Mutations in a nanobody designed against sporulation protein F

The target was stage 0 sporulation protein F, a two-component response regulator from Bacillaceae.

Target sequence: MVILVVDDEIGIRLLLEDILSHEGFTVITAENGKEALKQIEIHSIDLMMLDYKLPIIDGIEVVQHLHKNNCGIPVILMSGLIETASEKTENFPQVKSLLEKPFDIQKVVQLVKDILAKSS

Starting nanobody, numbered sequentially rather than by an antibody scheme: QVQLVESGGGSVQAGGSLRLSCAASGTTSSILFMGWFRQAPGKEREGVAALRTGTGRTYYADSVKGRFTVSLDNAKNTVYLQMNSLKPEDTALYYCAAFVFLFLGGIYYGVIIYWGQGTQVTVSA

Predicted complex (target, then binder):
């Protein structure tokens, strides 16, 4: 199972990569939406953890790209502004869950496992 | 407070090797990751390698996998970067970094990143 973590904060990318790799997932990271879209084309991604606020190409634009191209990659959208992110993404079935920042590490692992179990 | 001092930079020809060192001092018990970043002129700083202090688990940029090795001497609080098969594209100012993660009740709030002053690596064709 391959997880793509997209966040412009290096600390979040390192932390999530470490935690999810310890759980046995293969983790790929991107620091902006442009890199995220490139990784989606290069790799078979099973789940994407996507920051709502990103430089260059933001999280909503990445979700819009997935929708336009009929890409069914499940997305966990991370945001410090959960109500706004919910409103902007409510019509995109790719978005399976929202994760509020700041986030609980144990909840992240469980959420990833729950979403991937339903997709199998 | 964490202080980082890099050493080991220099000039080499392509195909050569260098070993960088970074000694950490201060309140080092809170460091979760130590790593190396680099910045070439006109480019953004990029991650090169990182190591989880507790487990020793390592992480590498694709561009350096198989050529660079990061390691840690816990007794000295010193992280190393062994750079082999160096290419002109590896020319950059190399920075050591230490990551102190901020948790409260299992919730991630952020990270404090301590940076060294940098050590120059120059690889000539």
């Amino acid at each position: 199972m391959v997880i793509l973590v997209v966040d412009d904060e290096i600390g979040i990318r390192l932390l999530l990569e470490d935690i999810l790799s310890h759980e046995g997932f293969t983790v790929i990271t991107a620091e902006n939406g442009k890199e995220a879209l490139k990784q989606i084309e290069i790799h078979s991604i099973d789940l994407m953890m996507l920051d709502y606020k990103l430089p260059i190409i933001d999280g909503i634009e990445v979700v819009q790209h997935l929708h336009k191209n009929n890409c069914g990659i499940p997305v966990i959208l991370m945001s410090g502004l959960i109500e706004t992110a919910s409103e902007k993404t409510e019509n995109f079935p790719q978005v399976k869950s929202l994760l509020e920042k700041p986030f609980d590490i144990q909840k992240v692992v469980q959420l990833v496992k729950d979403i991937l179990a339903k997709s199998s | 407070q964490v202080q980082l001092v890099e050493s080991g930079g220099g000039s080499v020809q392509a195909g050569g090797s260098l070993r960088l060192s970074c000694a950490a001092s201060g309140t080092t018990s809170s460091i979760l990751f130590m790593g190396w970043f680099r910045q070439a002129p006109g480019k953004e700083r990029e991650g090169v390698a990182a190591l989880r202090t507790g487990t020793g688990r390592t992480y590498y940029a694709d561009s350096v996998k198989g050529r660079f090795t990061v390691s840690l001497d816990n007794a000295k609080n010193t992280v190393y970067l062994q750079m082999n098969s160096l290419k002109p594209e590896d020319t950059a100012l190399y920075y050591c970094a230490a990551f102190v993660f901020l948790f409260l009740g299992g919730i991630y709030y952020g990270v404090i990143i301590y940076w060294g002053q940098g050590t120059q690596v120059t690889v000539s064709a």

Every structure and binding outcome described here was predicted by computation, and none was measured.

The first mutant carried F101Y in the binder's CDR3 loop, where Phe101 lay against target Gly11 and Leu15. With F101Y, the binder was expected to bind more tightly, and this became the parent sequence. Tyr101 kept both contacts and hydrogen-bonded to the Gly11 backbone, while binder Phe33 gained contact with Leu15. Glycine leaves its backbone accessible, so the added hydroxyl probably found a partner without disturbing the ring's packing.

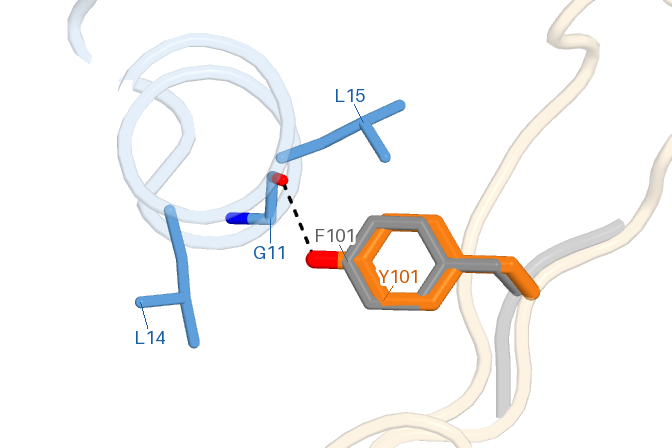
F101Y beside target Gly11, Leu14 and Leu15, with the old side chain gray, the new one orange and the target residues blue. Here and below, any dashes link polar atoms that lie close in one sampled model; a bond that most other predictions lack is treated as absent in the text.

Next came I107G/Y109S. Binder Ile107 had rested on the target loop of Pro102, Phe103 and Asp104, and binder Tyr109 on Pro102. For this mutant, the predicted interface was far worse, so the parent sequence stayed. Both small replacements only grazed the loop, and the backbone hydrogen bond between binder Gly106 and target Ile105 disappeared. Side-chain bulk seemed to help hold CDR3 there.

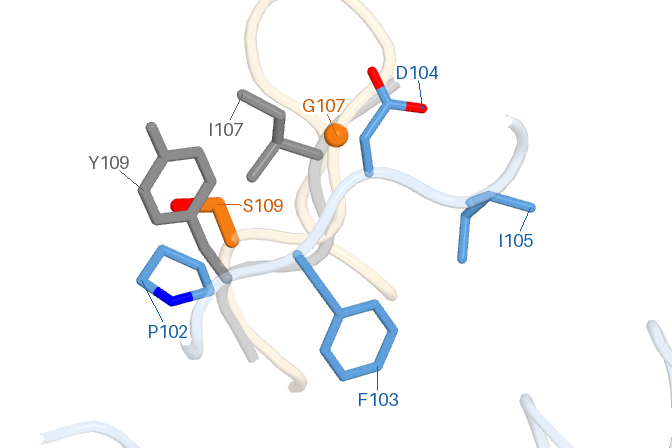
I107G/Y109S with target Pro102, Phe103, Asp104 and Ile105.

I107S/Y109T replaced the same loop-facing pair. With these mutations made, the binder was predicted to bind far worse, and they were dropped. Ser107 and Thr109 hardly reached the target. The neighboring backbone hydrogen bond survived this time, suggesting that lost packing was costly in itself.

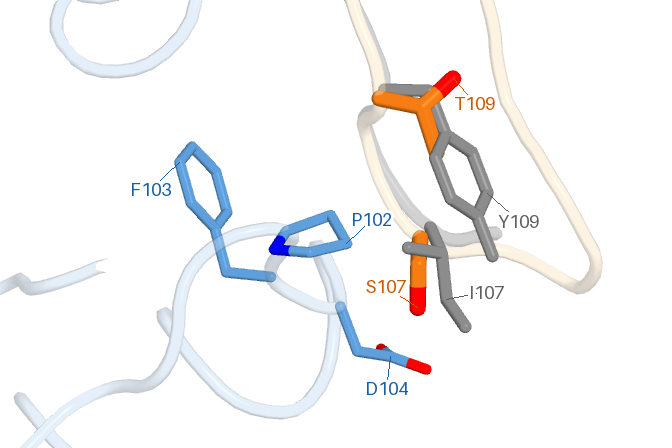
I107S/Y109T with target Pro102, Phe103 and Asp104.

Y101F/F103D removed the hydroxyl bonded to target Gly11 and replaced the binder's own Phe103, which touched target Leu15 and Ile105. In this mutant, the modelled interaction was greatly weakened, and neither mutation was kept. Phe101 still packed but made no hydrogen bond, Asp103 only brushed Ile105, and binder Phe33, Ala50 and Arg52 lost packing contacts. A charge beside hydrophobic residues probably added to the cost of the reversion.

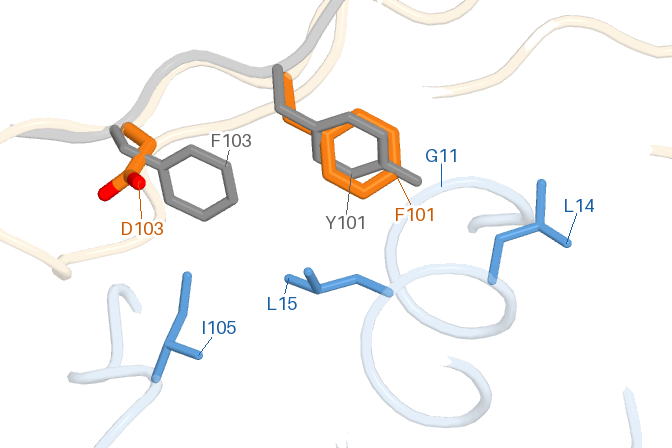
Y101F/F103D with target Gly11, Leu14, Leu15 and Ile105.

R52N/V111Y altered binder Arg52 in CDR2, which formed a salt bridge with target Asp18, and binder Val111 in CDR3, which skimmed target Gly11. With this pair, tighter binding was expected, and it joined F101Y in the parent sequence. Asn52 lay against Asp18 and hydrogen-bonded to it. Tyr111 packed against target Glu9 and Gly11, hydrogen-bonding to the former and to the backbone of the latter. The larger ring plausibly filled unused space, although neither mutation was tested alone.

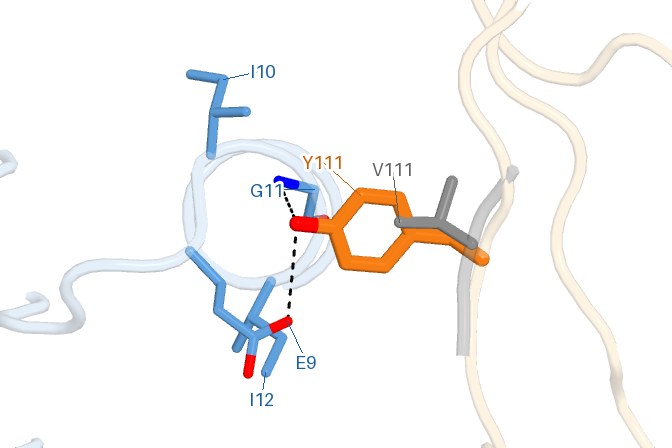
V111Y with target Glu9, Ile10, Gly11 and Ile12.

L32Y/Y101K changed binder Leu32 in CDR1, in marginal contact with target Leu15, and binder Tyr101, seated on target Gly11 and Leu15. For this mutant, computed binding was far worse, and the parent sequence stood. The binder could not be placed reliably, so contacts offered no explanation, though exchanging a packed ring for a flexible, charged chain was a plausible cause.

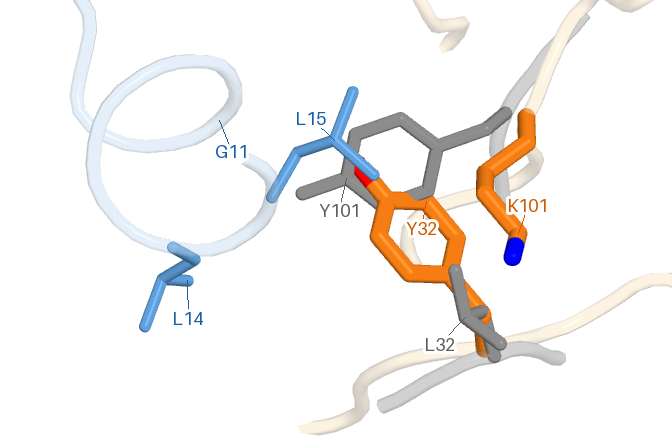
L32Y/Y101K with target Gly11, Leu14 and Leu15.

F33K/Y109M replaced binder Phe33, which covered target Leu14, Leu15 and Asp18, and the tyrosine on target Pro102. Once these changes were made, the binder was predicted to bind far worse, and they were set aside. Met109 still met Pro102. Lys33 kept Leu14 and formed a salt bridge with Asp18 but left Leu15, while binder Ala50, Tyr59 and Phe103 lost packing contacts. The new charge pair apparently could not repay those losses.

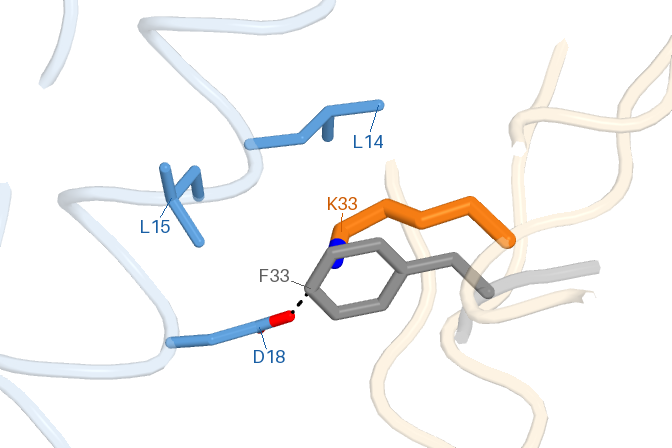
F33K with target Leu14, Leu15 and Asp18.

Y101F/I107G took away the hydroxyl bonded to target Gly11 and the side chain lying across target Pro102 through Asp104. In this mutant, the predicted interaction was much weaker, and the parent sequence was retained. Phe101 packed as the tyrosine had, but Gly107 scarcely met the loop. The missing hydrogen bond and the missing bulk probably both contributed.

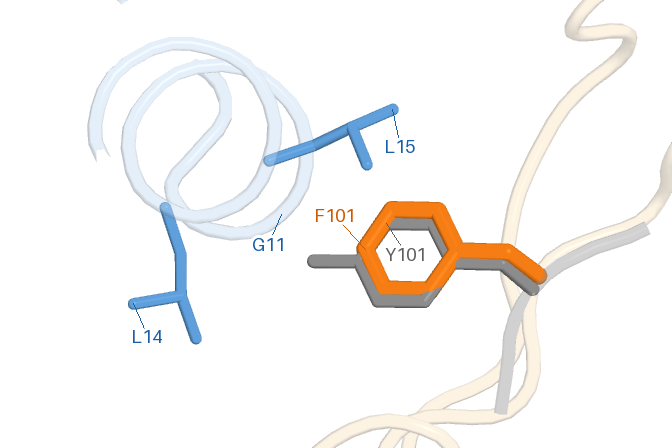
Y101F with target Gly11, Leu14 and Leu15.

L32D/Y101F paired the same reversion with a change to the binder leucine that grazed target Leu15. With these mutations, the binder was expected to bind far less tightly, and both were discarded. Asp32 had no stable target contact. Phe101 added target Leu14 to its packing but lacked the hydrogen bond, and binder Phe33 lost Leu15. Undoing the first gain likely explained part of the decline, while the aspartate's share was unclear.

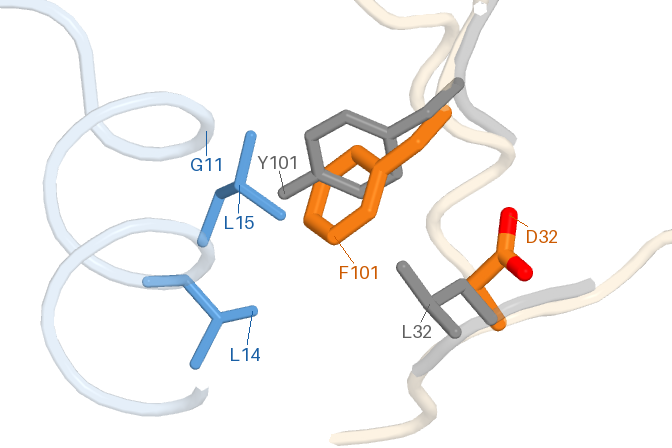
L32D/Y101F with target Gly11, Leu14 and Leu15.

N52I/I113V changed binder Asn52, hydrogen-bonded to target Asp18, and binder Ile113, which lightly touched target Ile10. For this mutant, the modelled interface was far worse, and it was not carried forward. Ile52 touched Asp18 without a hydrogen bond, and Val113 made no lasting contact. Binder Tyr111 also lost its bond to target Glu9, and binder Ala50 left target Leu14. Depriving those carboxylates of polar partners was a likely penalty.

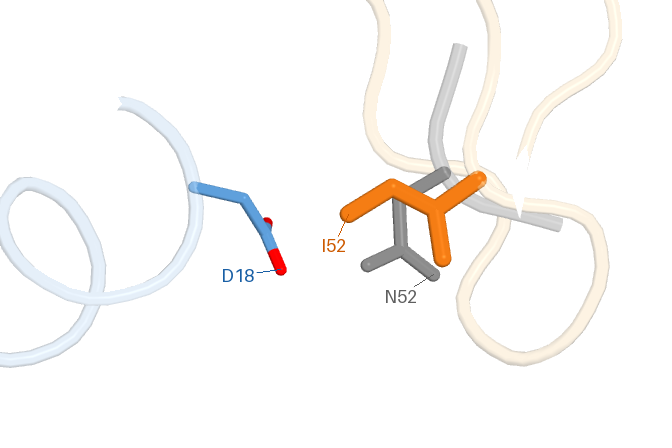
N52I with target Asp18.

R57T/Y59N altered CDR2, where binder Arg57 leaned on target Ser21, and binder Tyr59 spanned target Leu14, Glu17 and Asp18, hydrogen-bonding to Asp18. With this pair in place, the binder was predicted to bind worse, leaving the parent sequence unchanged. Thr57 had no steady partner, Asn59 made only a hydrogen bond to Glu17, and binder Ala50 lost Leu14. The shorter side chains probably covered too little of the helix.

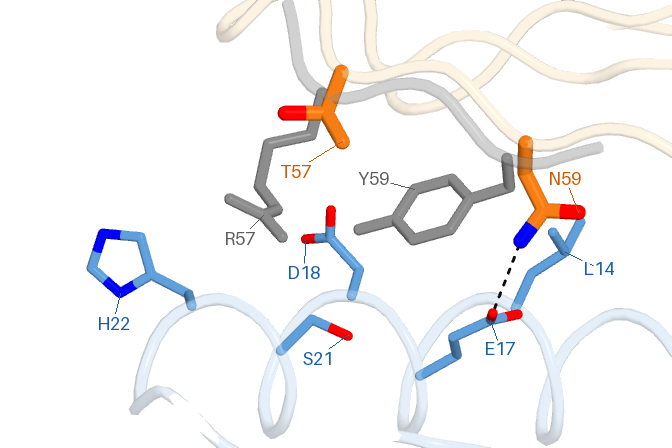
R57T/Y59N with target Leu14, Glu17, Asp18 and Ser21.

N52P/I107F replaced the asparagine bonded to target Asp18 and the isoleucine on target Pro102 through Asp104. In this mutant, the computed interaction was weakened, so it was dropped. Pro52 barely reached Asp18, and Phe107 held target Phe103 and Asp104 but not Pro102. Binder Tyr59 lost its hold on Asp18, while binder Arg57 traded target Ser21 for a salt bridge with target Glu17. Disruption around Asp18 may have outweighed that bridge.

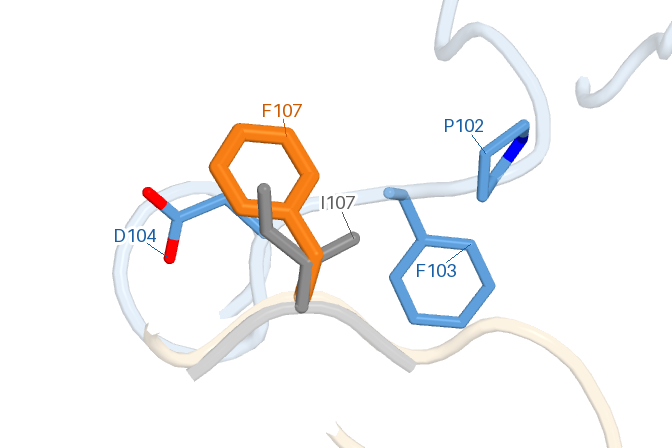
I107F with target Pro102, Phe103 and Asp104.

Y101H/F103Y exchanged binder rings that both touched target Leu15, with Tyr101 also on target Gly11 and Phe103 on target Ile105. With these mutations, far looser binding was expected, and neither was adopted. His101 kept only its packing on Gly11, and Tyr103 only Ile105. Binder Tyr108 gained Ile105, but binder Tyr111 lost its bond to target Glu9. Aromatic character alone seemed insufficient once Leu15 contacts and hydrogen bonds were lost.

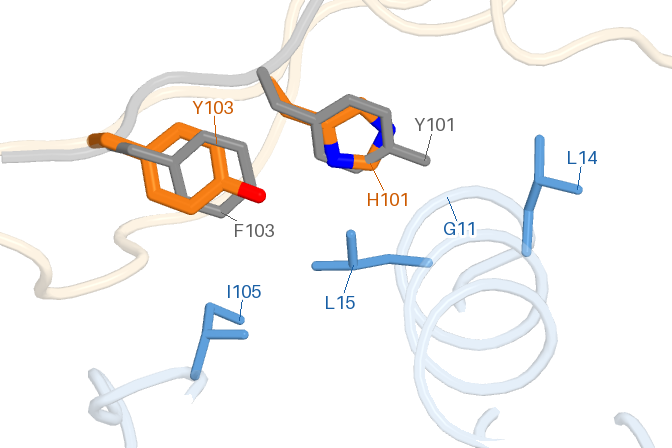
Y101H/F103Y with target Gly11, Leu14, Leu15 and Ile105.

Y109M by itself replaced the binder tyrosine on target Pro102. For this mutant, predicted binding was about the same, and the parent sequence kept Tyr109. Met109 also rested on Pro102, suggesting that a sizeable nonpolar surface sufficed there. This result pointed to F33K as the damaging mutation in F33K/Y109M.

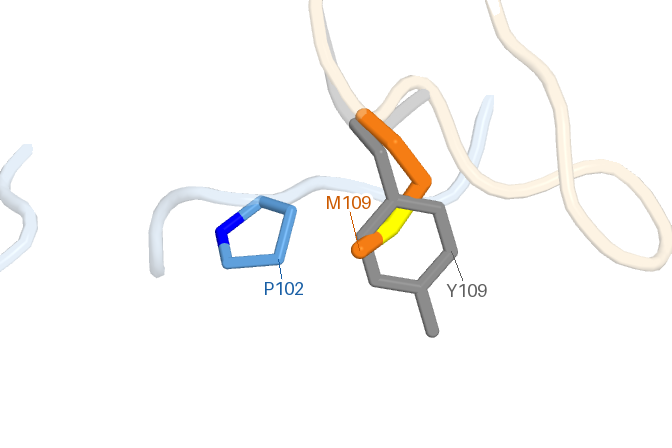
Y109M with target Pro102.

N52G/Y101N changed the binder residues hydrogen-bonded to target Asp18 and Gly11, respectively. When both were replaced, the binder was predicted to bind far worse, and the mutant was rejected. No trustworthy placement emerged from which to read contacts. Shrinking anchors in both CDR2 and CDR3 may have left too little to orient the binder.

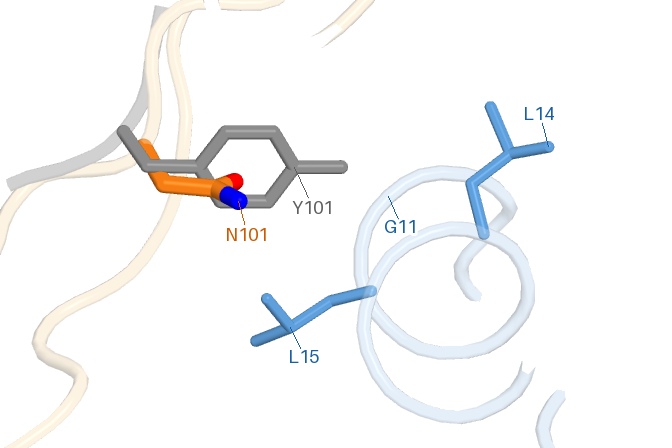
Y101N with target Gly11, Leu14 and Leu15.

L32F/F33Y altered binder Leu32, at the fringe of target Leu15, and binder Phe33, on target Leu14, Leu15 and Asp18. In this mutant, the modelled interaction was greatly weakened, and the parent sequence remained. Phe32 met target Gly11 and Leu14, while Tyr33 sat on target Ile10 and Leu14. Binder Tyr101 and Tyr108 found new hydrogen bonds, but binder Phe37 and Ala50 lost packing and Asn52 lost its bond to Asp18. The added bulk appeared to push the binder into a less favorable position.

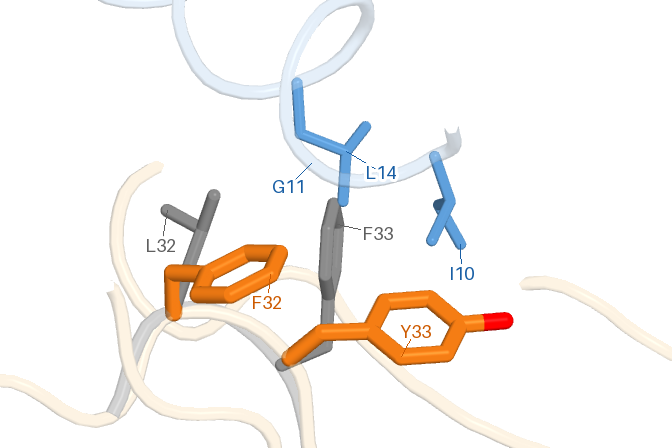
L32F/F33Y with target Ile10, Gly11 and Leu14, the old binder superimposed on the new pose.

G106Y/Y108V changed binder Gly106, whose backbone bonded to that of target Ile105, and binder Tyr108, which touched target Ile12, Leu15 and Phe103 and shared a backbone hydrogen bond with that phenylalanine. With this pair, the binder was expected to bind more tightly, and both mutations were kept. The backbone bonds persisted, and Tyr106 added packing against target Ile105 and Gln106. Val108 gave up Ile12, which binder Tyr111 picked up. Wider coverage was the likely benefit, though the mutations were not separated.

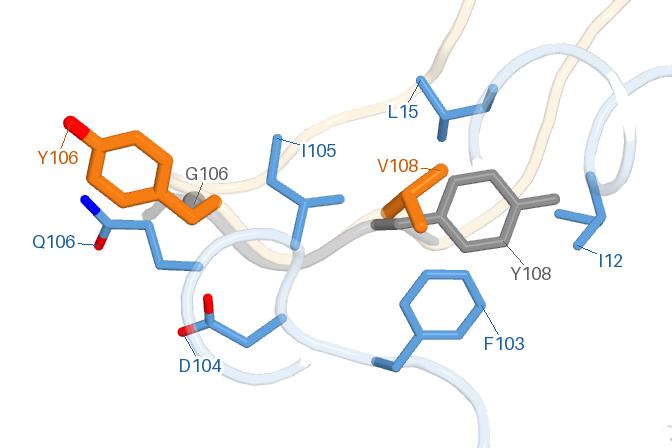
G106Y/Y108V with target Ile12, Leu15, Phe103, Ile105 and Gln106.

The best design overall carried R52N/F101Y/G106Y/Y108V/V111Y. It was predicted to bind far better than the starting nanobody, with a confidently modelled interface.

Final sequence: QVQLVESGGGSVQAGGSLRLSCAASGTTSSILFMGWFRQAPGKEREGVAALNTGTGRTYYADSVKGRFTVSLDNAKNTVYLQMNSLKPEDTALYYCAAFVYLFLGYIVYGYIIYWGQGTQVTVSA

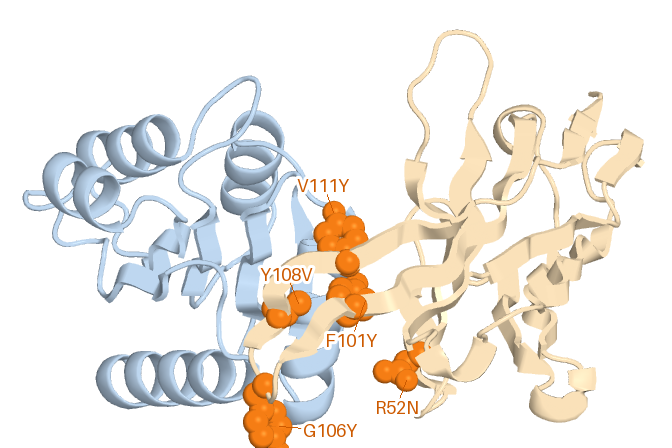
The whole final complex, with the target pale blue, the binder pale orange and the side chains that differ from the start as orange spheres.

The predictions favored a binder that covered the target's helical patch of Ile10, Gly11, Leu14 and Leu15 with aromatic rings, here binder Phe33, Phe37, Phe99, Tyr101 and Phe103. The clearest single lesson was tyrosine at binder position 101, which both packed and reached the glycine backbone. At the acidic rim, they favored side chains able to hydrogen-bond, with binder Asn52 and Tyr59 meeting target Asp18 and binder Tyr111 meeting target Glu9.

Along target Pro102 through Gln106, the predictions favored backbone hydrogen bonds from binder positions 106 and 108, best as tyrosine and valine together, supported by isoleucine at 107 and tyrosine or methionine at 109. They disfavored charges in place of the binder's rings at 33, 101 and 103, small residues at 107 and 109, shorter ones at 57 and 59, loss of hydrogen bonding at 52, and extra bulk at 32 and 33. Because most mutations came in pairs, these preferences were firmer for the combinations than for any one position.